Mutations in a nanobody designed against a YbaK/EbsC family protein

The target is a YbaK/EbsC family protein from Gammaproteobacteria: RQAATQEMTLVDTPNAKTIAELVEQFNLPIEKTVKTLLVKAVEDSASPLVALLVRGDHELNEVKAEKLPQVASPLTFATEEEIRALVNAGPGSLGPVNMPVPVIIDRTVAVMSDFAAGANIDGKHYFGINWDRYVATPEVADIRNVVAGDPSPDGKGTLLIKRGIEVGHIFQ

The starting nanobody, numbered sequentially along its chain: QVQLQESGGGLVQPGGSLRLSCAASGSIFSNSVLGWYRQPPGKQREWVATINSGGYTAYADSVKGRFAISRDNAKNTVYLQMNDLKPEDTAVYYCNALRNGEASWGQGTQVTVSS

In silico complex, binder last:
Amino acid sequence: RQAATQEMTLVDTPNAKTIAELVEQFNLPIEKTVKTLLVKAVEDSASPLVALLVRGDHELNEVKAEKLPQVASPLTFATEEEIRALVNAGPGSLGPVNMPVPVIIDRTVAVMSDFAAGANIDGKHYFGINWDRYVATPEVADIRNVVAGDPSPDGKGTLLIKRGIEVGHIFQ
Amino acid sequence: QVQLQESGGGLVQPGGSLRLSCAASGSIFSNSVLGWYRQPPGKQREWVATINSGGYTAYADSVKGRFAISRDNAKNTVYLQMNDLKPEDTAVYYCNALRNGEASWGQGTQVTVSS
């Protein structure tokens, strides 16, 4: 993980609710953005929801996420009403700092520095977030879809992603 | 350290009402999501209702329209008004305070709905 170079700053983002809008309006590298997805927790949890974080250009892998002991099966995304009852903010403004529910982050998110995410306040983001500065490093898991350039399953090359559905014969 | 204490449980006939109370420390009360959970006999604990610091509420489908969660910030107390009680509402009821991914729990109060 690279060293932190920024202080965490609360930034007004009234017109940025998607990663694409945030990147465009604030000229952020997309690999420095994090998106937060809230899903139903298992019934005996201390929280009705769990927050799952992936890098802004990545996709949640619902099959991997559903295998987590904290996540209800089948995996169910929270509605906006359910989110607001816990976080006091809506989709597009969610992030790890002061998140009331348990947080699980993708391995890629765990090694990020100086990243941007929602502030859990409508229309606001934190820029320059670093783990163990203003937010403790949460539980880490592998919860994202593969992307081009990832190591192949056998460790001998990198994946190529063709247009459409990824297929297992794309090594090398 | 947050202390949560439930009260108001008891024995009630079907169709009756009870109001549960949960008192919490002030600093954690104002910064926490407060919830009611219940554990029916022989079953896992399940979520019942939540109220956040802004006053937004959500309910499990099984209690919608019958139960109402509220908070009194001056008294650092969260309430669960339970109306039209049914035998399947019989459980130990717990309040919790959820903050930064961690929960504090009360000891629970028994609610029994029986003829």

All structures and outcomes here are computed, with effects on binding inferred from models of the complex rather than measured.

Trial 1. L98F is strongly disfavored by the calculation relative to the starting design, which serves as the reference. Leu98, in the binder's CDR3, rests against Ser47, Pro100 and Val101 of the target. With phenylalanine there, the nanobody cannot be placed reliably. A rigid aromatic ring may be too bulky for the space between these target loops.

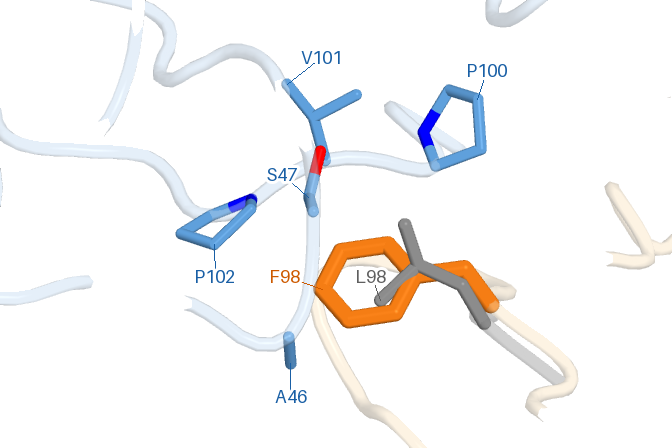
L98F beside target Ser47, Pro100 and Val101, with the old side chain in gray, the new one in orange and target residues in blue. Only one of the repeated predictions is pictured each time, with dashes for its possible hydrogen bonds; some don't hold up in repeat predictions, and the text doesn't count them.

Trial 2. The calculation favors E102R. This CDR3 position only grazes target Pro100, whether it holds glutamate or arginine, and elsewhere the binder's Asn52 loses contact with target Leu86. The contacts do not explain the gain, although swapping a negative charge for a positive one might suit a site containing several acidic residues. E102R is kept, and this variant becomes the reference.

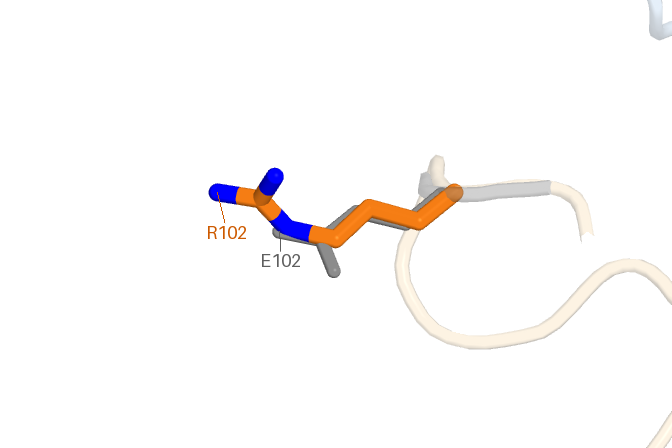
E102R, with no target residue near enough to be drawn.

Trial 3. Y56W is heavily disfavored. In the reference, Tyr56 of CDR2 lies against target Arg84, Ala85 and Asn88, where a helix gives way to a loop. Tryptophan makes no consistent contact with the target, and the nanobody shifts position. The larger ring system probably cannot settle where the tyrosine does.

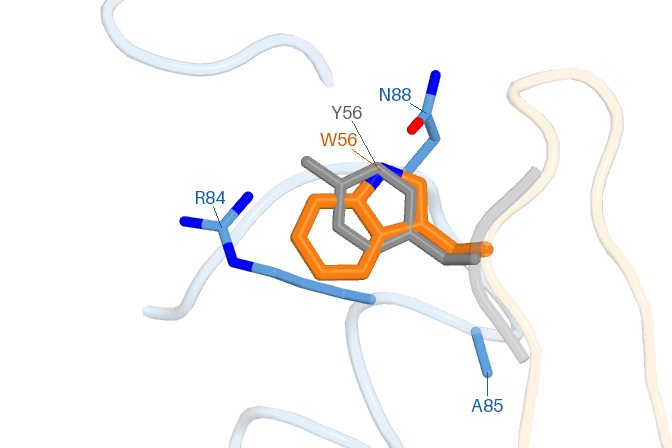
Y56W with target Arg84, Ala85 and Asn88.

Trial 4. For Y56Q, the calculation comes out strongly against the mutation. Glutamine replaces the ring that covers target Arg84, Ala85 and Asn88 with a flexible polar chain, and no dependable binding arrangement emerges. Together with the tryptophan result, this suggests that the site prefers a flat side chain of about tyrosine's size.

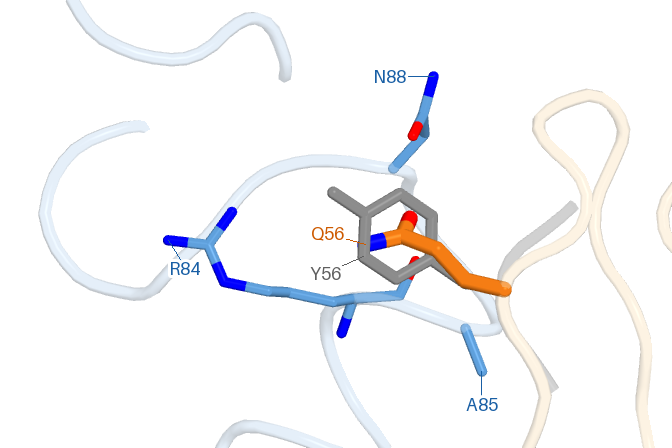
Y56Q with target Arg84, Ala85 and Asn88.

Trial 5. L98V is disfavored by a wide margin, and the model of the complex becomes uncertain. Valine is hydrophobic like leucine, but it is shorter and branches next to the backbone. It may be unable to reproduce the contacts that the binder's Leu98 makes with target Ser47, Pro100 and Val101.

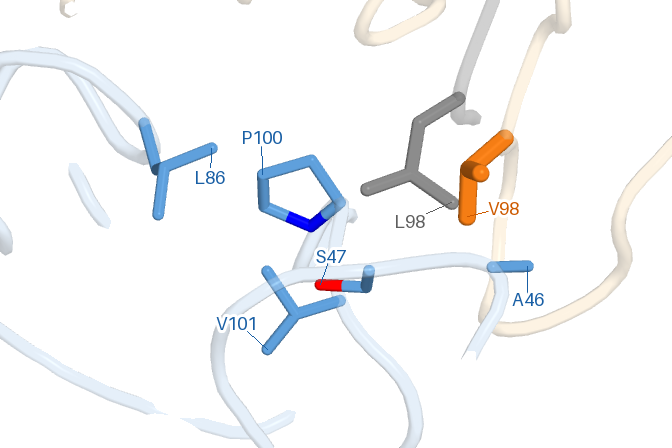
L98V with target residues including Ser47, Pro100 and Val101.

Trial 6. The calculation strongly disfavors L98M. Methionine keeps the contact with target Ser47 and adds Pro48, but gives up Pro100 and Val101. Elsewhere, the binder's Asn52 regains target Leu86, while its framework residue Gln44 loses target Asp44. Leucine bridges two target loops and methionine engages only one, which plausibly accounts for the loss.

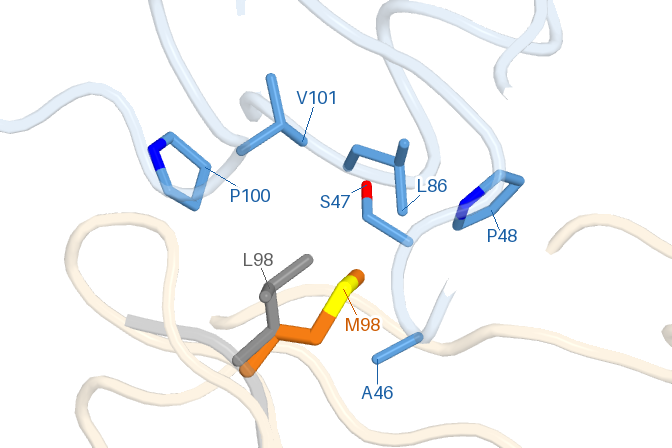
L98M with target residues including Ser47, Pro48, Pro100 and Val101.

Trial 7. G101A is disfavored. Gly101 in CDR3 forms a backbone-to-backbone hydrogen bond with target Pro100, and alanine retains it while adding another with target Met99. The contacts alone therefore do not account for the result. Glycine may allow a backbone conformation or a close approach that a methyl group makes less comfortable.

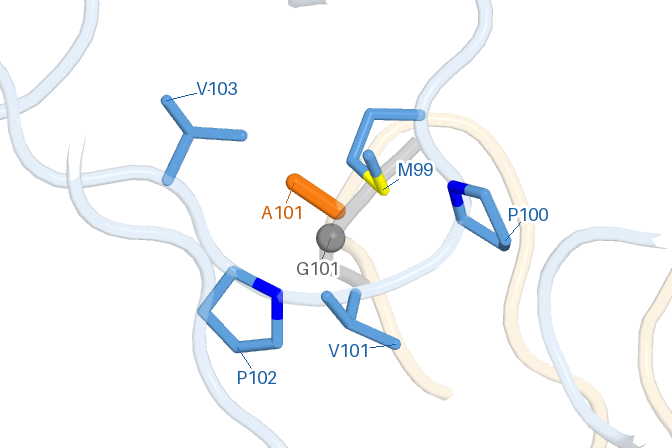
G101A with the target stretch from Met99 to Val103.

Trial 8. N100Y is strongly disfavored by the calculation. The binder's Asn100, in CDR3, sits lightly against target Asn98, Met99 and Pro100. Tyrosine makes firmer contact with Asn98 alone, and the binder's Asn52 gains a hydrogen bond to the backbone of target Ala85. These additions do not compensate, perhaps because a large ring disturbs how CDR3 meets the target loop.

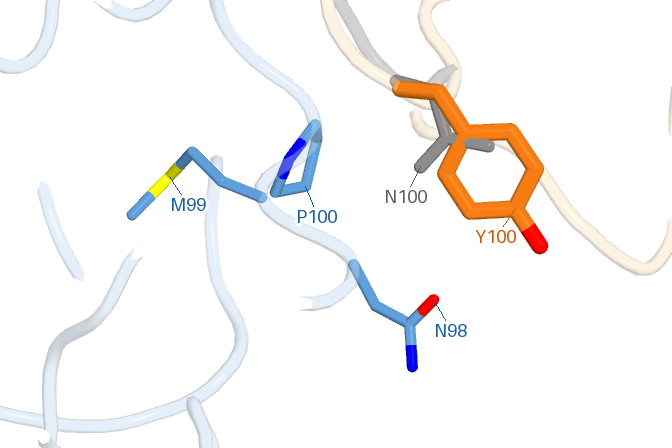
N100Y with target Asn98, Met99 and Pro100.

Trial 9. With V33F, the design is heavily disfavored. Val33 of CDR1 touches target Leu86 and Pro100, a hydrophobic patch where a helix and a loop come together. The phenylalanine variant yields no trustworthy model of the complex. Its chemistry suits a greasy surface, so excess size is the likelier problem.

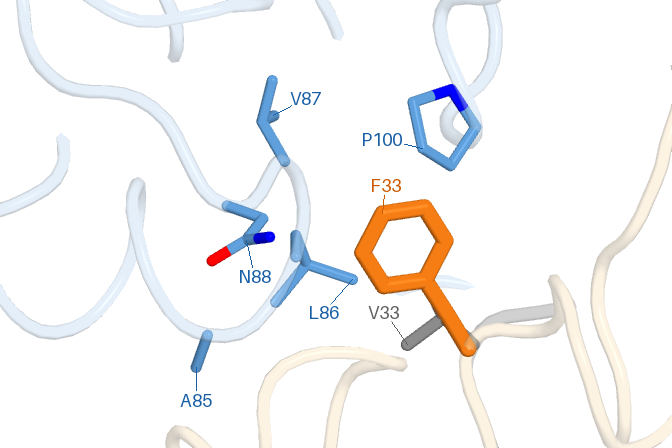
V33F laid onto the reference pose, with target residues including Leu86 and Pro100.

Trial 10. The calculation also strongly disfavors V33L. Leucine is only one carbon larger than the valine that meets target Leu86 and Pro100, yet the nanobody's placement is again uncertain. There appears to be little room for a side chain that extends farther from the binder's backbone.

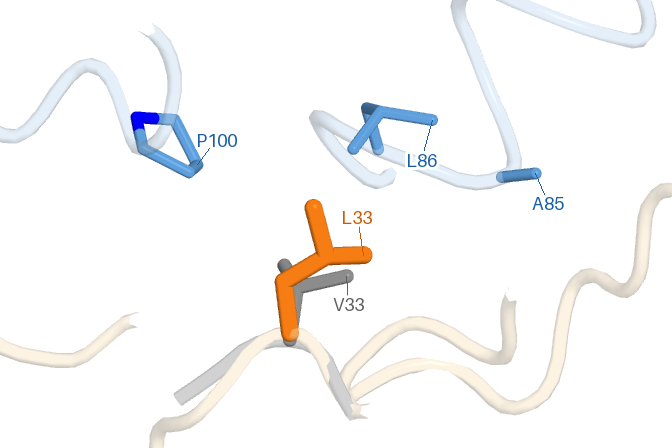
V33L laid onto the reference pose, with target Ala85, Leu86 and Pro100.

Trial 11. N100W is disfavored to a large degree. The light contacts of the binder's Asn100 with target Asn98, Met99 and Pro100 give way to a complex that cannot be modelled with confidence. As with tyrosine, an aromatic group seems poorly tolerated here, even though the original side chain makes so little contact.

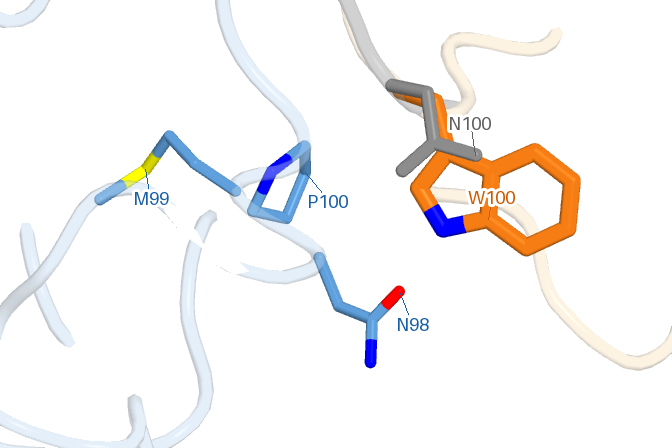
N100W with target Asn98, Met99 and Pro100.

Trial 12. L98I, too, is strongly disfavored, leaving no reliable binding arrangement. Isoleucine has the same atoms as leucine but branches closer to the backbone. Since phenylalanine, valine and methionine also fare badly, the fit against target Ser47, Pro100 and Val101 probably depends on leucine's particular shape as well as its hydrophobicity.

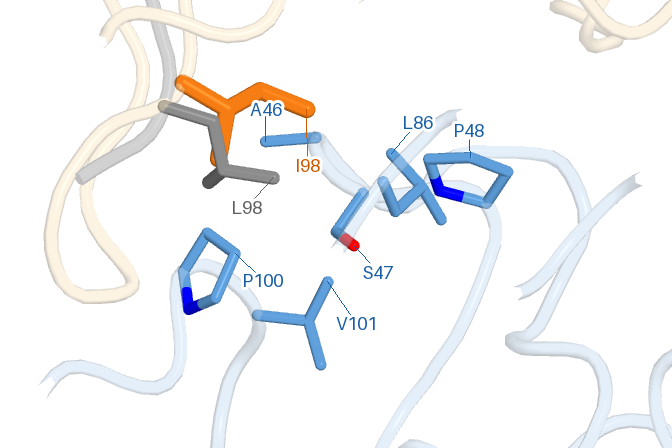
L98I with target residues including Ser47, Pro100 and Val101.

Trial 13. V33P is favored by the calculation. Proline keeps valine's contacts with target Leu86 and Pro100, and new hydrogen bonds appear elsewhere. The binder's Tyr37 bonds to the backbone of target Ser47, its Asn52 to target Asn88, and its Asn100 backbone to that of target Met99, although its Tyr56 loses target Asn88. The compact ring may fit the tight space while restraining the end of CDR1, helping other residues to seat. The reference now carries V33P+E102R.

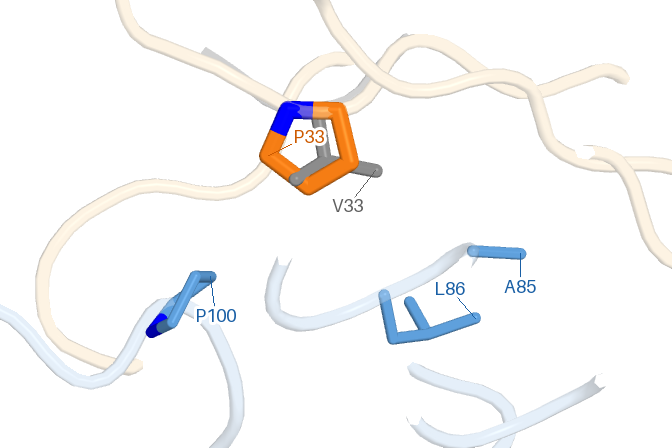
V33P with target Ala85, Leu86 and Pro100.

Trial 14. The calculation weighs heavily against P33R. In place of the proline that meets target Leu86 and Pro100, arginine brings a long, charged side chain, and no convincing complex results. This agrees with the apparent size limit seen for phenylalanine and leucine, and burying a charge on a hydrophobic patch could add to the cost.

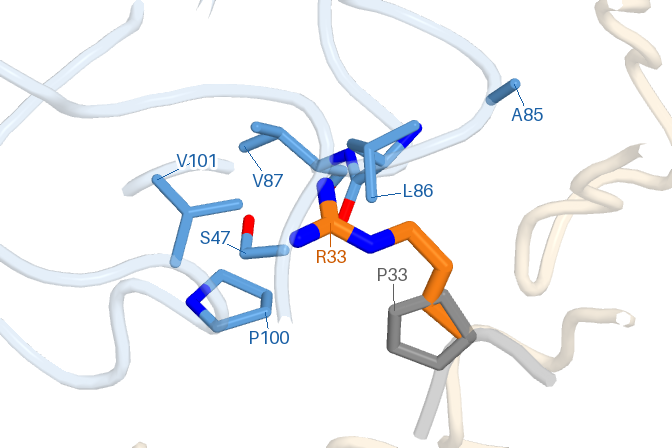
P33R laid onto the reference pose, with target residues including Leu86 and Pro100.

Trial 15. N52V is strongly disfavored. Asn52 of CDR2 hydrogen-bonds to the backbone of target Arg84 and to Asn88, and lies against target Ala85 and Asn88. With valine, the binding position is no longer well defined. A valine side chain cannot form hydrogen bonds, so it probably leaves polar groups at the end of the target helix without a partner.

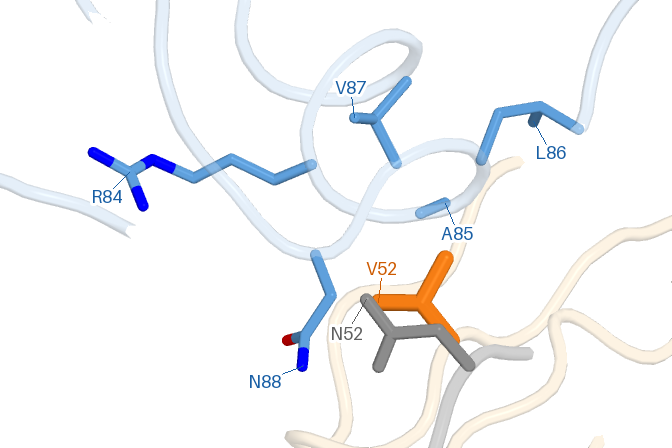
N52V laid onto the reference pose, with the target stretch from Arg84 to Asn88.

Trial 16. R99Y is favored. Both arginine and tyrosine at this CDR3 position make only marginal contact with target Pro100. Elsewhere, the binder's Gln44 gains a hydrogen bond to target Asp44, while its Tyr37 loses the one to the backbone of target Ser47. Local contacts offer no clear explanation, so the benefit may be indirect, through the shape of CDR3. The mutation is kept in the reference.

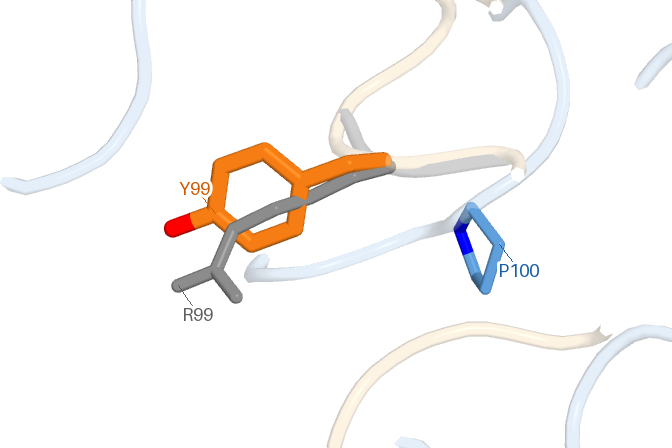
R99Y with target Pro100.

The best design overall carries V33P+R99Y+E102R. The calculation strongly favors it over the starting nanobody and predicts its interface with confidence. Its sequence is: QVQLQESGGGLVQPGGSLRLSCAASGSIFSNSPLGWYRQPPGKQREWVATINSGGYTAYADSVKGRFAISRDNAKNTVYLQMNDLKPEDTAVYYCNALYNGRASWGQGTQVTVSS

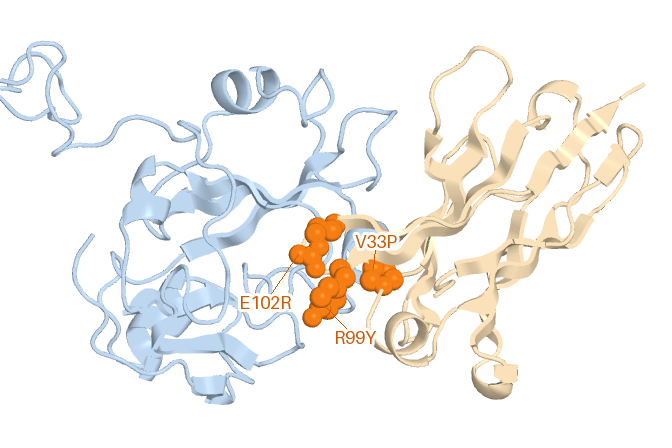
The whole final complex, with the target in pale blue, the binder in pale orange and the side chains that differ from the start as orange spheres.

The predictions favor a binder that fits closely around target Leu86 and Pro100. Binder position 33 needs a compact, nonpolar side chain, with proline preferred to valine, and position 98 needs leucine to span target Ser47 and Pro100. At the end of the target helix, the models favor asparagine at binder position 52 for hydrogen bonds to Arg84, Ala85 and Asn88, and tyrosine at 56 to lie against Arg84. In CDR3, glycine is preferred at 101, where the backbone pairs with target Met99 and Pro100, and asparagine is preferred to aromatics at 100. Tyrosine at 99 and arginine at 102 are favored despite little direct contact.

Other binder residues support the modelled interface but are not varied. Tyr37, Asn96 and Trp105 meet target Ala46, Gln44 bonds to target Asp44, Trp47 covers target Pro48, Thr50 touches target Leu86, and Ala58 sits against target Glu81 and Glu82. The binder's Glu46 remains close to the like-charged target Glu43, a possible repulsion that is untested.

The predictions argue against larger side chains at binder positions 33, 100 and 101, against even conservative replacements of Leu98, and against giving up the hydrogen bonding of Asn52 or the ring shape of Tyr56.